The target is a bacterial phasin domain-containing protein with the sequence: MAKNNPFTEFFSKNDFAKAFEQYQNLPFDMNSLLETQRKNIQALTEAQQHAMEGIQAIAQRQAQIVSQIVQDNSAIAKELMGEGTPEEKFSKNADMFKRIYERTIANLEELSEMVSKANNETGKIISKRVSASMNEIKGSVAEKKQQKKAA

The starting design is a 93-residue minibinder with the sequence: MSFEERFEKSSKKITVANLYFIRDEVFSSILKHLKDALEELKEELEKIDDDDDDDEKIIIHLMAFNIEGLLKALKKMKKRLDKFFKKIVKKIK

Modelled complex:
Amino acid sequence: MAKNNPFTEFFSKNDFAKAFEQYQNLPFDMNSLLETQRKNIQALTEAQQHAMEGIQAIAQRQAQIVSQIVQDNSAIAKELMGEGTPEEKFSKNADMFKRIYERTIANLEELSEMVSKANNETGKIISKRVSASMNEIKGSVAEKKQQKKAA
Amino acid sequence: MSFEERFEKSSKKITVANLYFIRDEVFSSILKHLKDALEELKEELEKIDDDDDDDEKIIIHLMAFNIEGLLKALKKMKKRLDKFFKKIVKKIK
């Protein structure tokens, strides 16, 4: 019975050694496959490092933004506890309130951009490696077949 | 509890939640790219499944094996990132 779906069995039951044994007499270079897997692991390690660095930078920036908010709230509280009517305090400090609002918005936008950048950089590394690994496999098989024909 | 103490406590909770959200967004992007590539390979294999004796079937199986290796490595990467996040969370506290 040779009509099973080997794709499903390949992923659910077989390890690399069994898959290699099943296709051992096919026109491809095992050393090229091992090199492609080595490059894959290197690329995922690089992506992991970039993700960890991006996450750490985002956490540091977020802590800075929180600290600024605490400082801004302390400044507001100090002005509100001073003497004067609410109208006088608001008029006197309107520029400060505007600057704090604008700074907070700008800081949150920067944080959003950092998140987007980290995601895109990590995804680019993986996408490029996937495409390159497929081309390496296709090229390795094609080169081996050409060598056999030339003999 | 004073306003400043309540604000600091809430800020630490928000920071931790945001870090876990960012982690999940990064992993979701990577996982999606790999799963989409694997699904594309499965679709290509189904188009070729007319008869035996195809070099294209062999290439697709090798490519699928390659993507499976990447998915296994992603699981290891997730474990390492989870450890890294736990260290950051402890330092925030």

The site is a largely hydrophobic surface spread across the target's helices. Helix 1 of the binder meets the target from I58 to N73 and from V115 to M134. Helix 2 meets a group of target phenylalanines near the N-terminus and the stretches from Q37 to I55 and S133 to K145. All structures and binding effects here are computed, so experiments might show otherwise. Each design is made from, and compared with, the best one so far, called the template.

Taken alone, the L38M mutation in helix 1 is predicted to leave binding about as tight as in the starting template. The leucine only grazes target F7, and the methionine finds no lasting partner, so the position appears peripheral. L38 is retained.

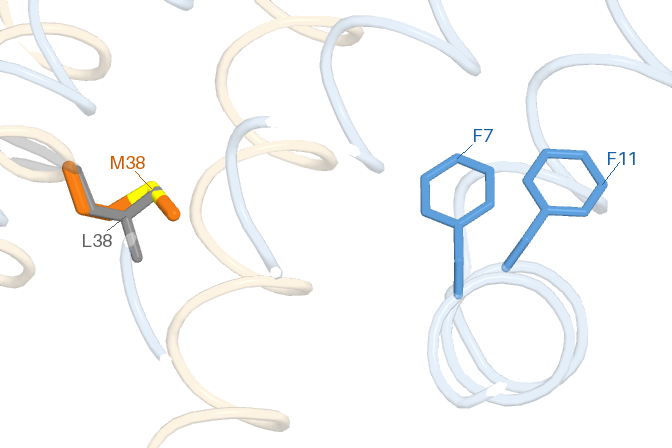
L38M beside target F7 and F11, with the old side chain in gray, the new one in orange and target residues in blue. In every panel, a dashed line is a polar contact in that particular model; the text follows the consensus of the predictions, so the two can differ.

If F84K is made in helix 2, predicted binding is comparable. The phenylalanine rests against target M52 and I55, whereas the lysine keeps only M52, presumably through its aliphatic stem. Other contacts rearrange, including a new salt bridge from binder K72 to target D15, which may offset the loss. The template is unchanged.

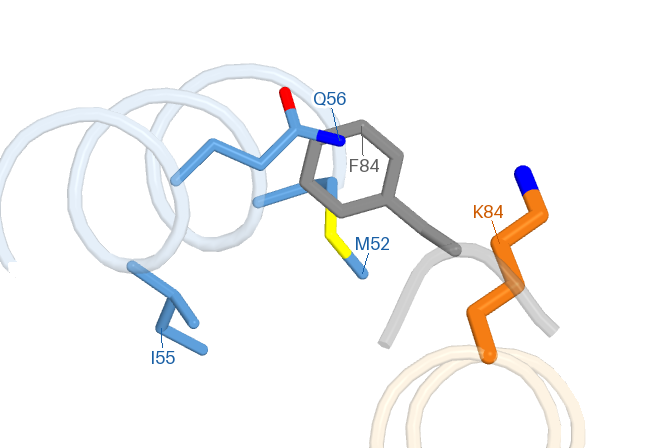
F84K with target M52, I55 and Q56.

Computed binding strength for the design combining F3L, A64E, I67V and F84I seems level with the template. Binder positions 3, 64 and 84 let go of target N73, F11 and I55 respectively, and V67 only brushes target M134. The binder shifts and picks up contacts with target A19 and L44, perhaps in compensation. None of these mutations is kept.

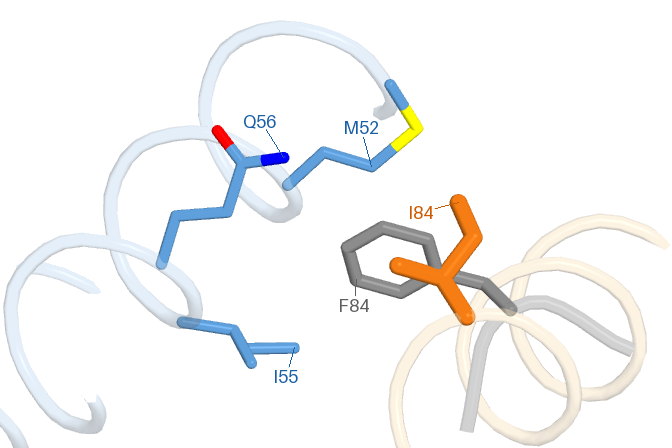
F84I with target M52, I55 and Q56.

Consider R80S, which tends to leave modelled binding alone. The arginine in helix 2 lies against target Q48, which the short serine scarcely reaches. The pose shifts here too, bringing binder V26 onto target N119 and T122 while other contacts lapse. The arginine seems dispensable, but the template stays as it is.

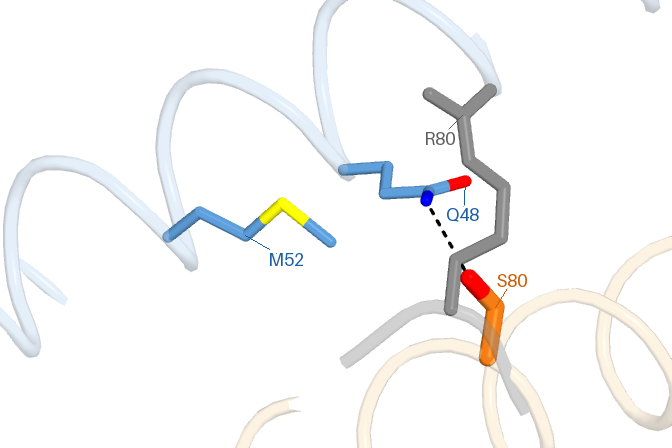
R80S with target Q48 and M52.

The predicted affinity of the design with E4V, I22F, I30L and A64P comes out behind the template's. Beforehand, binder I22 sits against target I58 and V115, binder I30 against target T122 and I126, and binder A64 against target F11. The mutant cannot be placed reliably, so its contacts offer no explanation. Proline within helix 2 could disrupt backbone hydrogen bonding, and F22 could crowd its neighbours, but no single cause is isolated. The set is discarded.

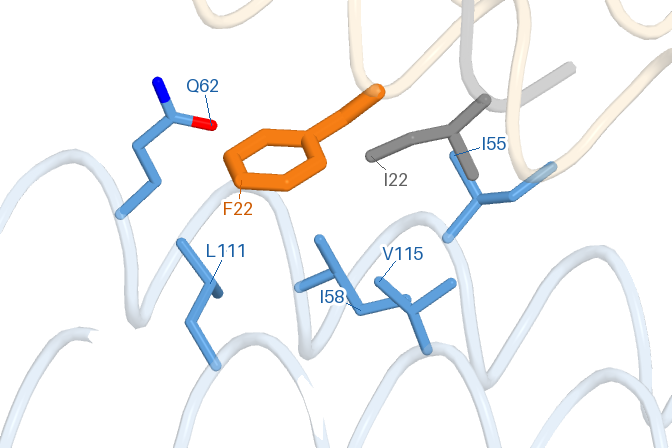
I22F among target I55, I58, Q62, L111 and V115.

If L70M is introduced into helix 2, binding is expected to improve. The leucine contacts target N40 and L44; the methionine keeps both and extends to target V130. Nearby, binder M77 gains contact with target L44 and a backbone hydrogen bond with target Q48. The longer, unbranched side chain probably fills the space between the target's helices more completely. This design becomes the template.

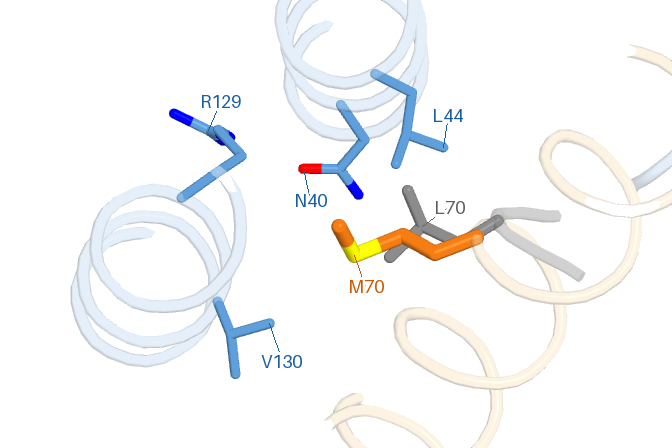
L70M among target N40, L44, R129 and V130.

Taken together, H61Y, L62V, N66K and K72W give a design predicted to bind far less tightly than the template. Binder H61 and K72 have no steady partners, but binder L62 lies against target F20, F28 and I137, and binder N66 hydrogen-bonds to target Q37, N40 and S133. No dependable structure emerges for the mutant complex. A long, charged lysine may disrupt that polar network, and valine may leave a cavity, although the effects cannot be separated. None is carried forward.

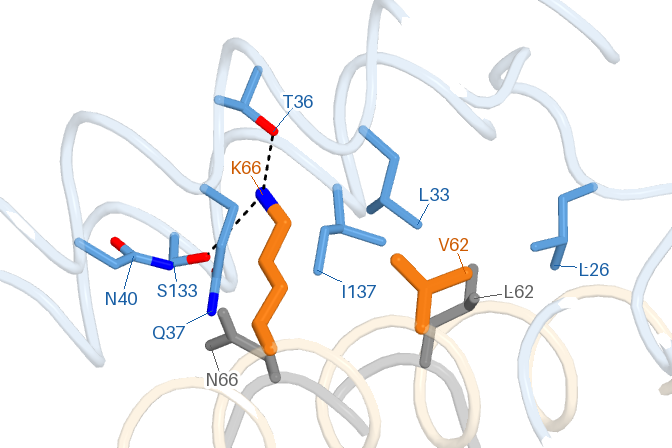
N66K and L62V among target L26, L33, T36, Q37, N40, S133 and I137.

If I59F is made, modelled binding is likely to be poorer. The isoleucine, early in helix 2, rests on target V141, whereas with phenylalanine the binder's placement becomes uncertain. The ring may be too bulky for this spot, though there are no new contacts to confirm it. I59 stays.

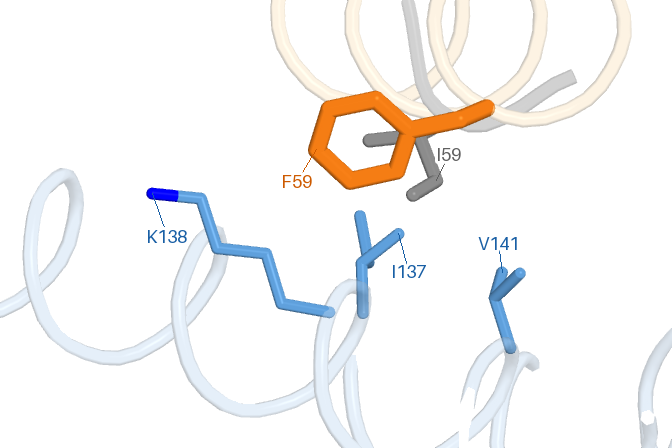
I59F with target I137, K138 and V141.

Predicted binding strength for the design with N18D, L34F, L41I and F65Y seems lower than for the template. Binder N18 hydrogen-bonds to target Q62, and the aspartate, which lacks a side-chain donor, loses that bond. Binder F34 adds target V130, binder I41 keeps target M134, and position 65 trades target F16 and L33 for F10 and A19. Binder M77 also loses its hold on target L44 and Q48. The losses plausibly outweigh the gains, though no one mutation can be blamed, and the set is dropped.

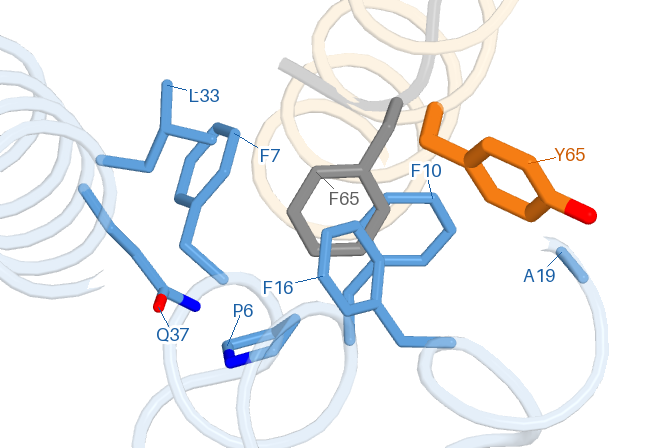
F65Y among target residues including F10, F16, A19 and L33.

Consider K76R, which leaves computed binding much the same. Neither side chain at this helix 2 position engages the target steadily, and the positive charge is conserved. Elsewhere, binder E4 gains a hydrogen bond to target S74 while binder R80 loses one to target Q48. The template keeps K76.

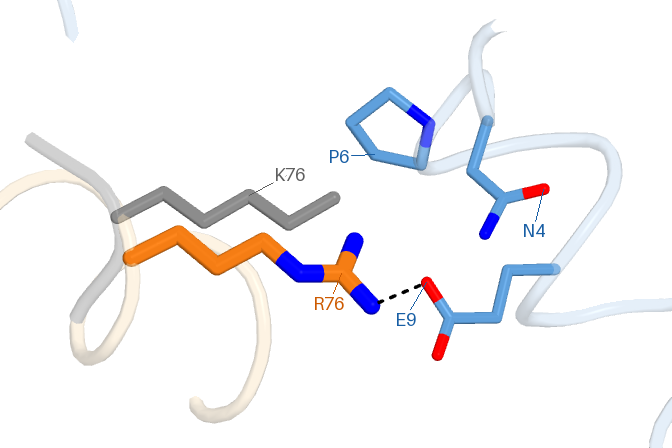
K76R with target N4, P6 and E9.

The predicted affinity of the I30M design, set against the template, comes out far ahead. The isoleucine in helix 1 touches target T122 and I126. Methionine retains these and reaches across to target A47 and A51, while binder V26 settles against target A51 and binder S29 against target N119. As at position 70, a flexible side chain seems to bridge two helical stretches of the target where a shorter, branched one falls short. I30M joins L70M in the template.

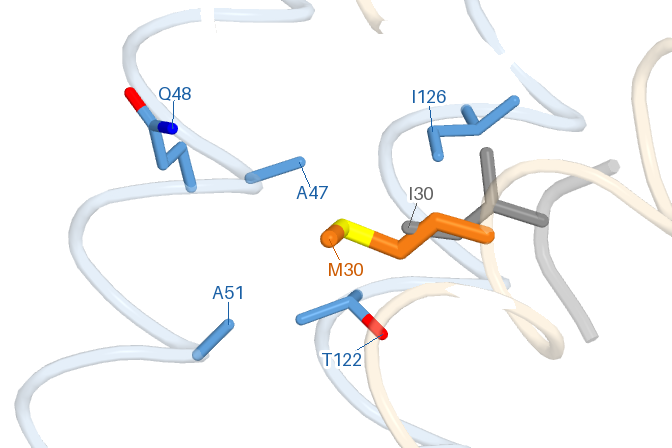
I30M among target A47, Q48, A51, T122 and I126.

If E4P, F7L, V26I and R80Q are introduced together, binding is predicted to improve. Binder I26 keeps the valine's contact with target A51 and adds target A118. Binder L7 holds target I69 and N73 but gives up V70, and positions 4 and 80 are marginal both before and after. Fuller packing over the small alanines is a plausible source of the gain, though V26I is not tested alone. Proline is probably tolerated because it lies at the start of helix 1, where its missing amide hydrogen matters little. All four mutations enter the template.

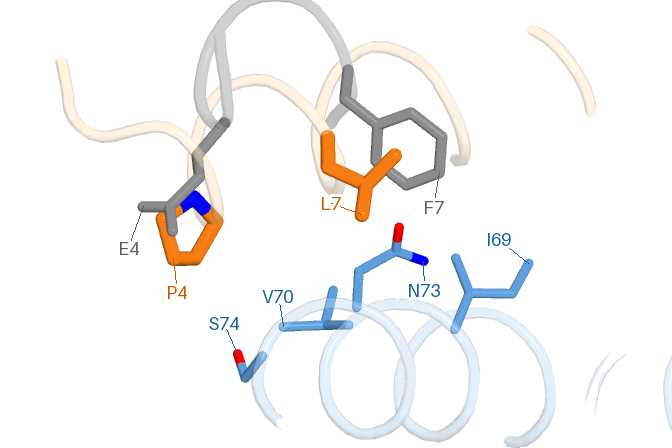
F7L and E4P with target I69, V70, N73 and S74.

Taken alone, the R23L design may well bind less tightly than the template, according to the prediction. Both side chains lie against target I55, so the local contact does not explain the result. Further along helix 1, however, binder L7 loses target I69 and N73, and binder S11 loses target V66. Despite some contacts gained elsewhere, this suggests that the start of the helix seats less well. R23 is retained.

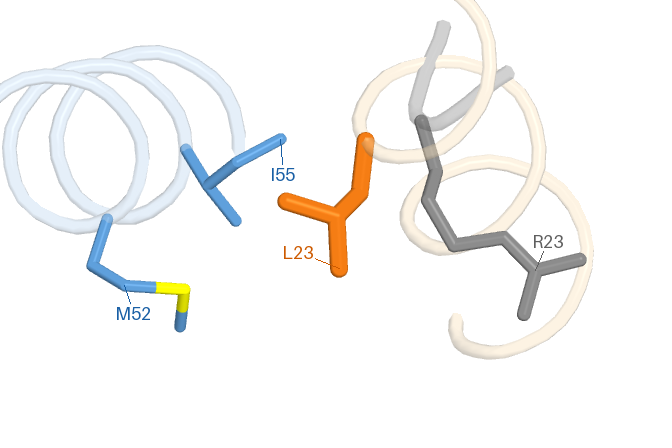
R23L with target M52 and I55.

If A73Q is made in helix 2, binding is expected to be comparable. The alanine hardly reaches target I41 and L44, while the glutamine lies against both. The cost of partly burying a polar amide among hydrophobic residues may cancel the benefit of the added contact. The mutation is not adopted.

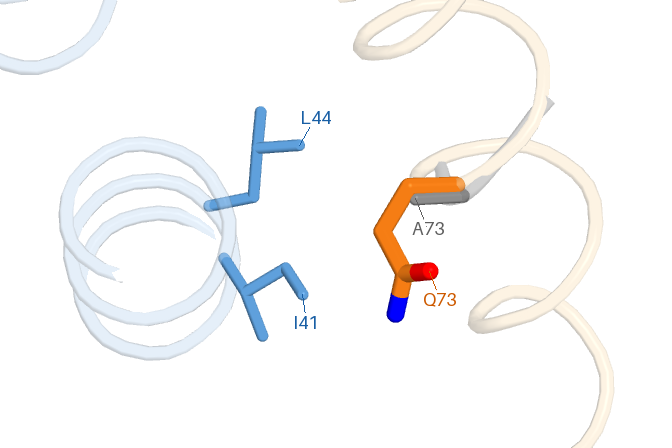
A73Q with target I41 and L44.

Modelled binding strength for the I58L design seems level with the template. The isoleucine near the start of helix 2 contacts P27 in a target loop, and the leucine only skims target P27 and F16. This loop contact appears to contribute little, and I58 remains.

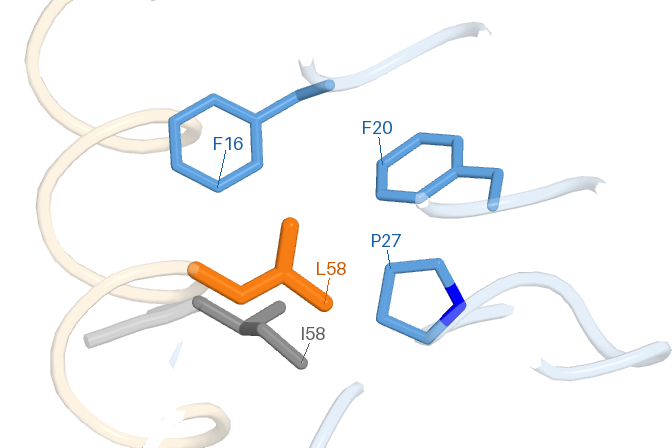
I58L with target F16, F20 and P27.

Consider L7V, which tends to leave predicted binding alone. The valine keeps target N73 and exchanges target I69 for V70, while binder F3 also comes onto target N73. Either aliphatic side chain seems to serve at this end of helix 1, and the template keeps L7.

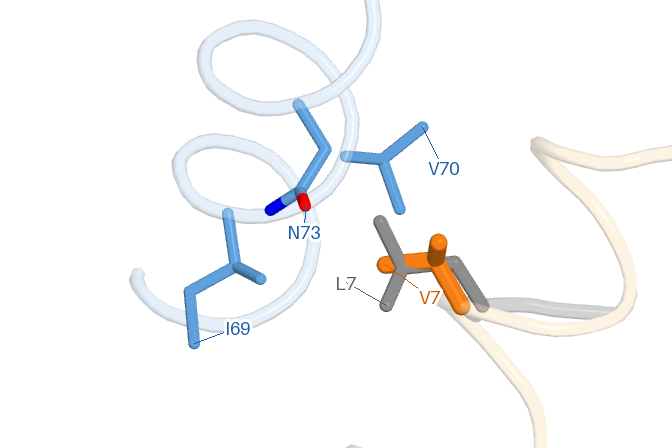
L7V with target I69, V70 and N73.

The best design overall carries E4P, F7L, V26I, I30M, L70M and R80Q. It is predicted to bind far better than the starting design, with a confidently modelled interface. Its sequence is: MSFPERLEKSSKKITVANLYFIRDEIFSSMLKHLKDALEELKEELEKIDDDDDDDEKIIIHLMAFNIEGMLKALKKMKKQLDKFFKKIVKKIK

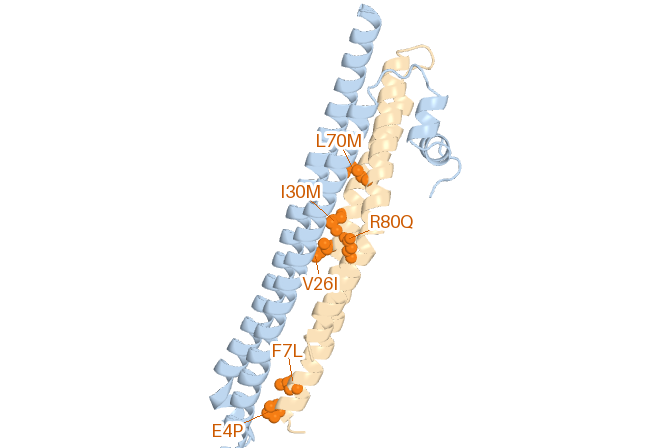
The whole final complex, with the target in pale blue, the binder in pale orange and side chains that differ from the start as orange spheres.

Against this target, the predictions favor hydrophobic side chains long enough to span neighbouring helical stretches. The clearest cases are binder M30, linking target A47 and A51 to T122 and I126, and binder M70, linking target N40 and L44 to R129 and V130. Isoleucine at binder position 26 may act similarly. Around these, binder I22, I59, L62, M63, F65 and M77 supply further nonpolar contact. The modelled interface also keeps polar partners, with the amide of binder N66 bonded to target N40 and S133, and the carboxylate of binder D55 paired with target K145.

The predictions disfavor phenylalanine at binder position 59 and leucine in place of binder R23. With less certainty, because these mutations come in groups, they also argue against proline within helix 2 and charged replacements for binder N18 or N66. Binder positions 7, 38, 58, 73, 76, 80 and 84 accept the substitutions tried. Added contact is not enough in itself: the predicted gains are clearest where a flexible, nonpolar side chain keeps its existing partners and reaches new hydrophobic ones.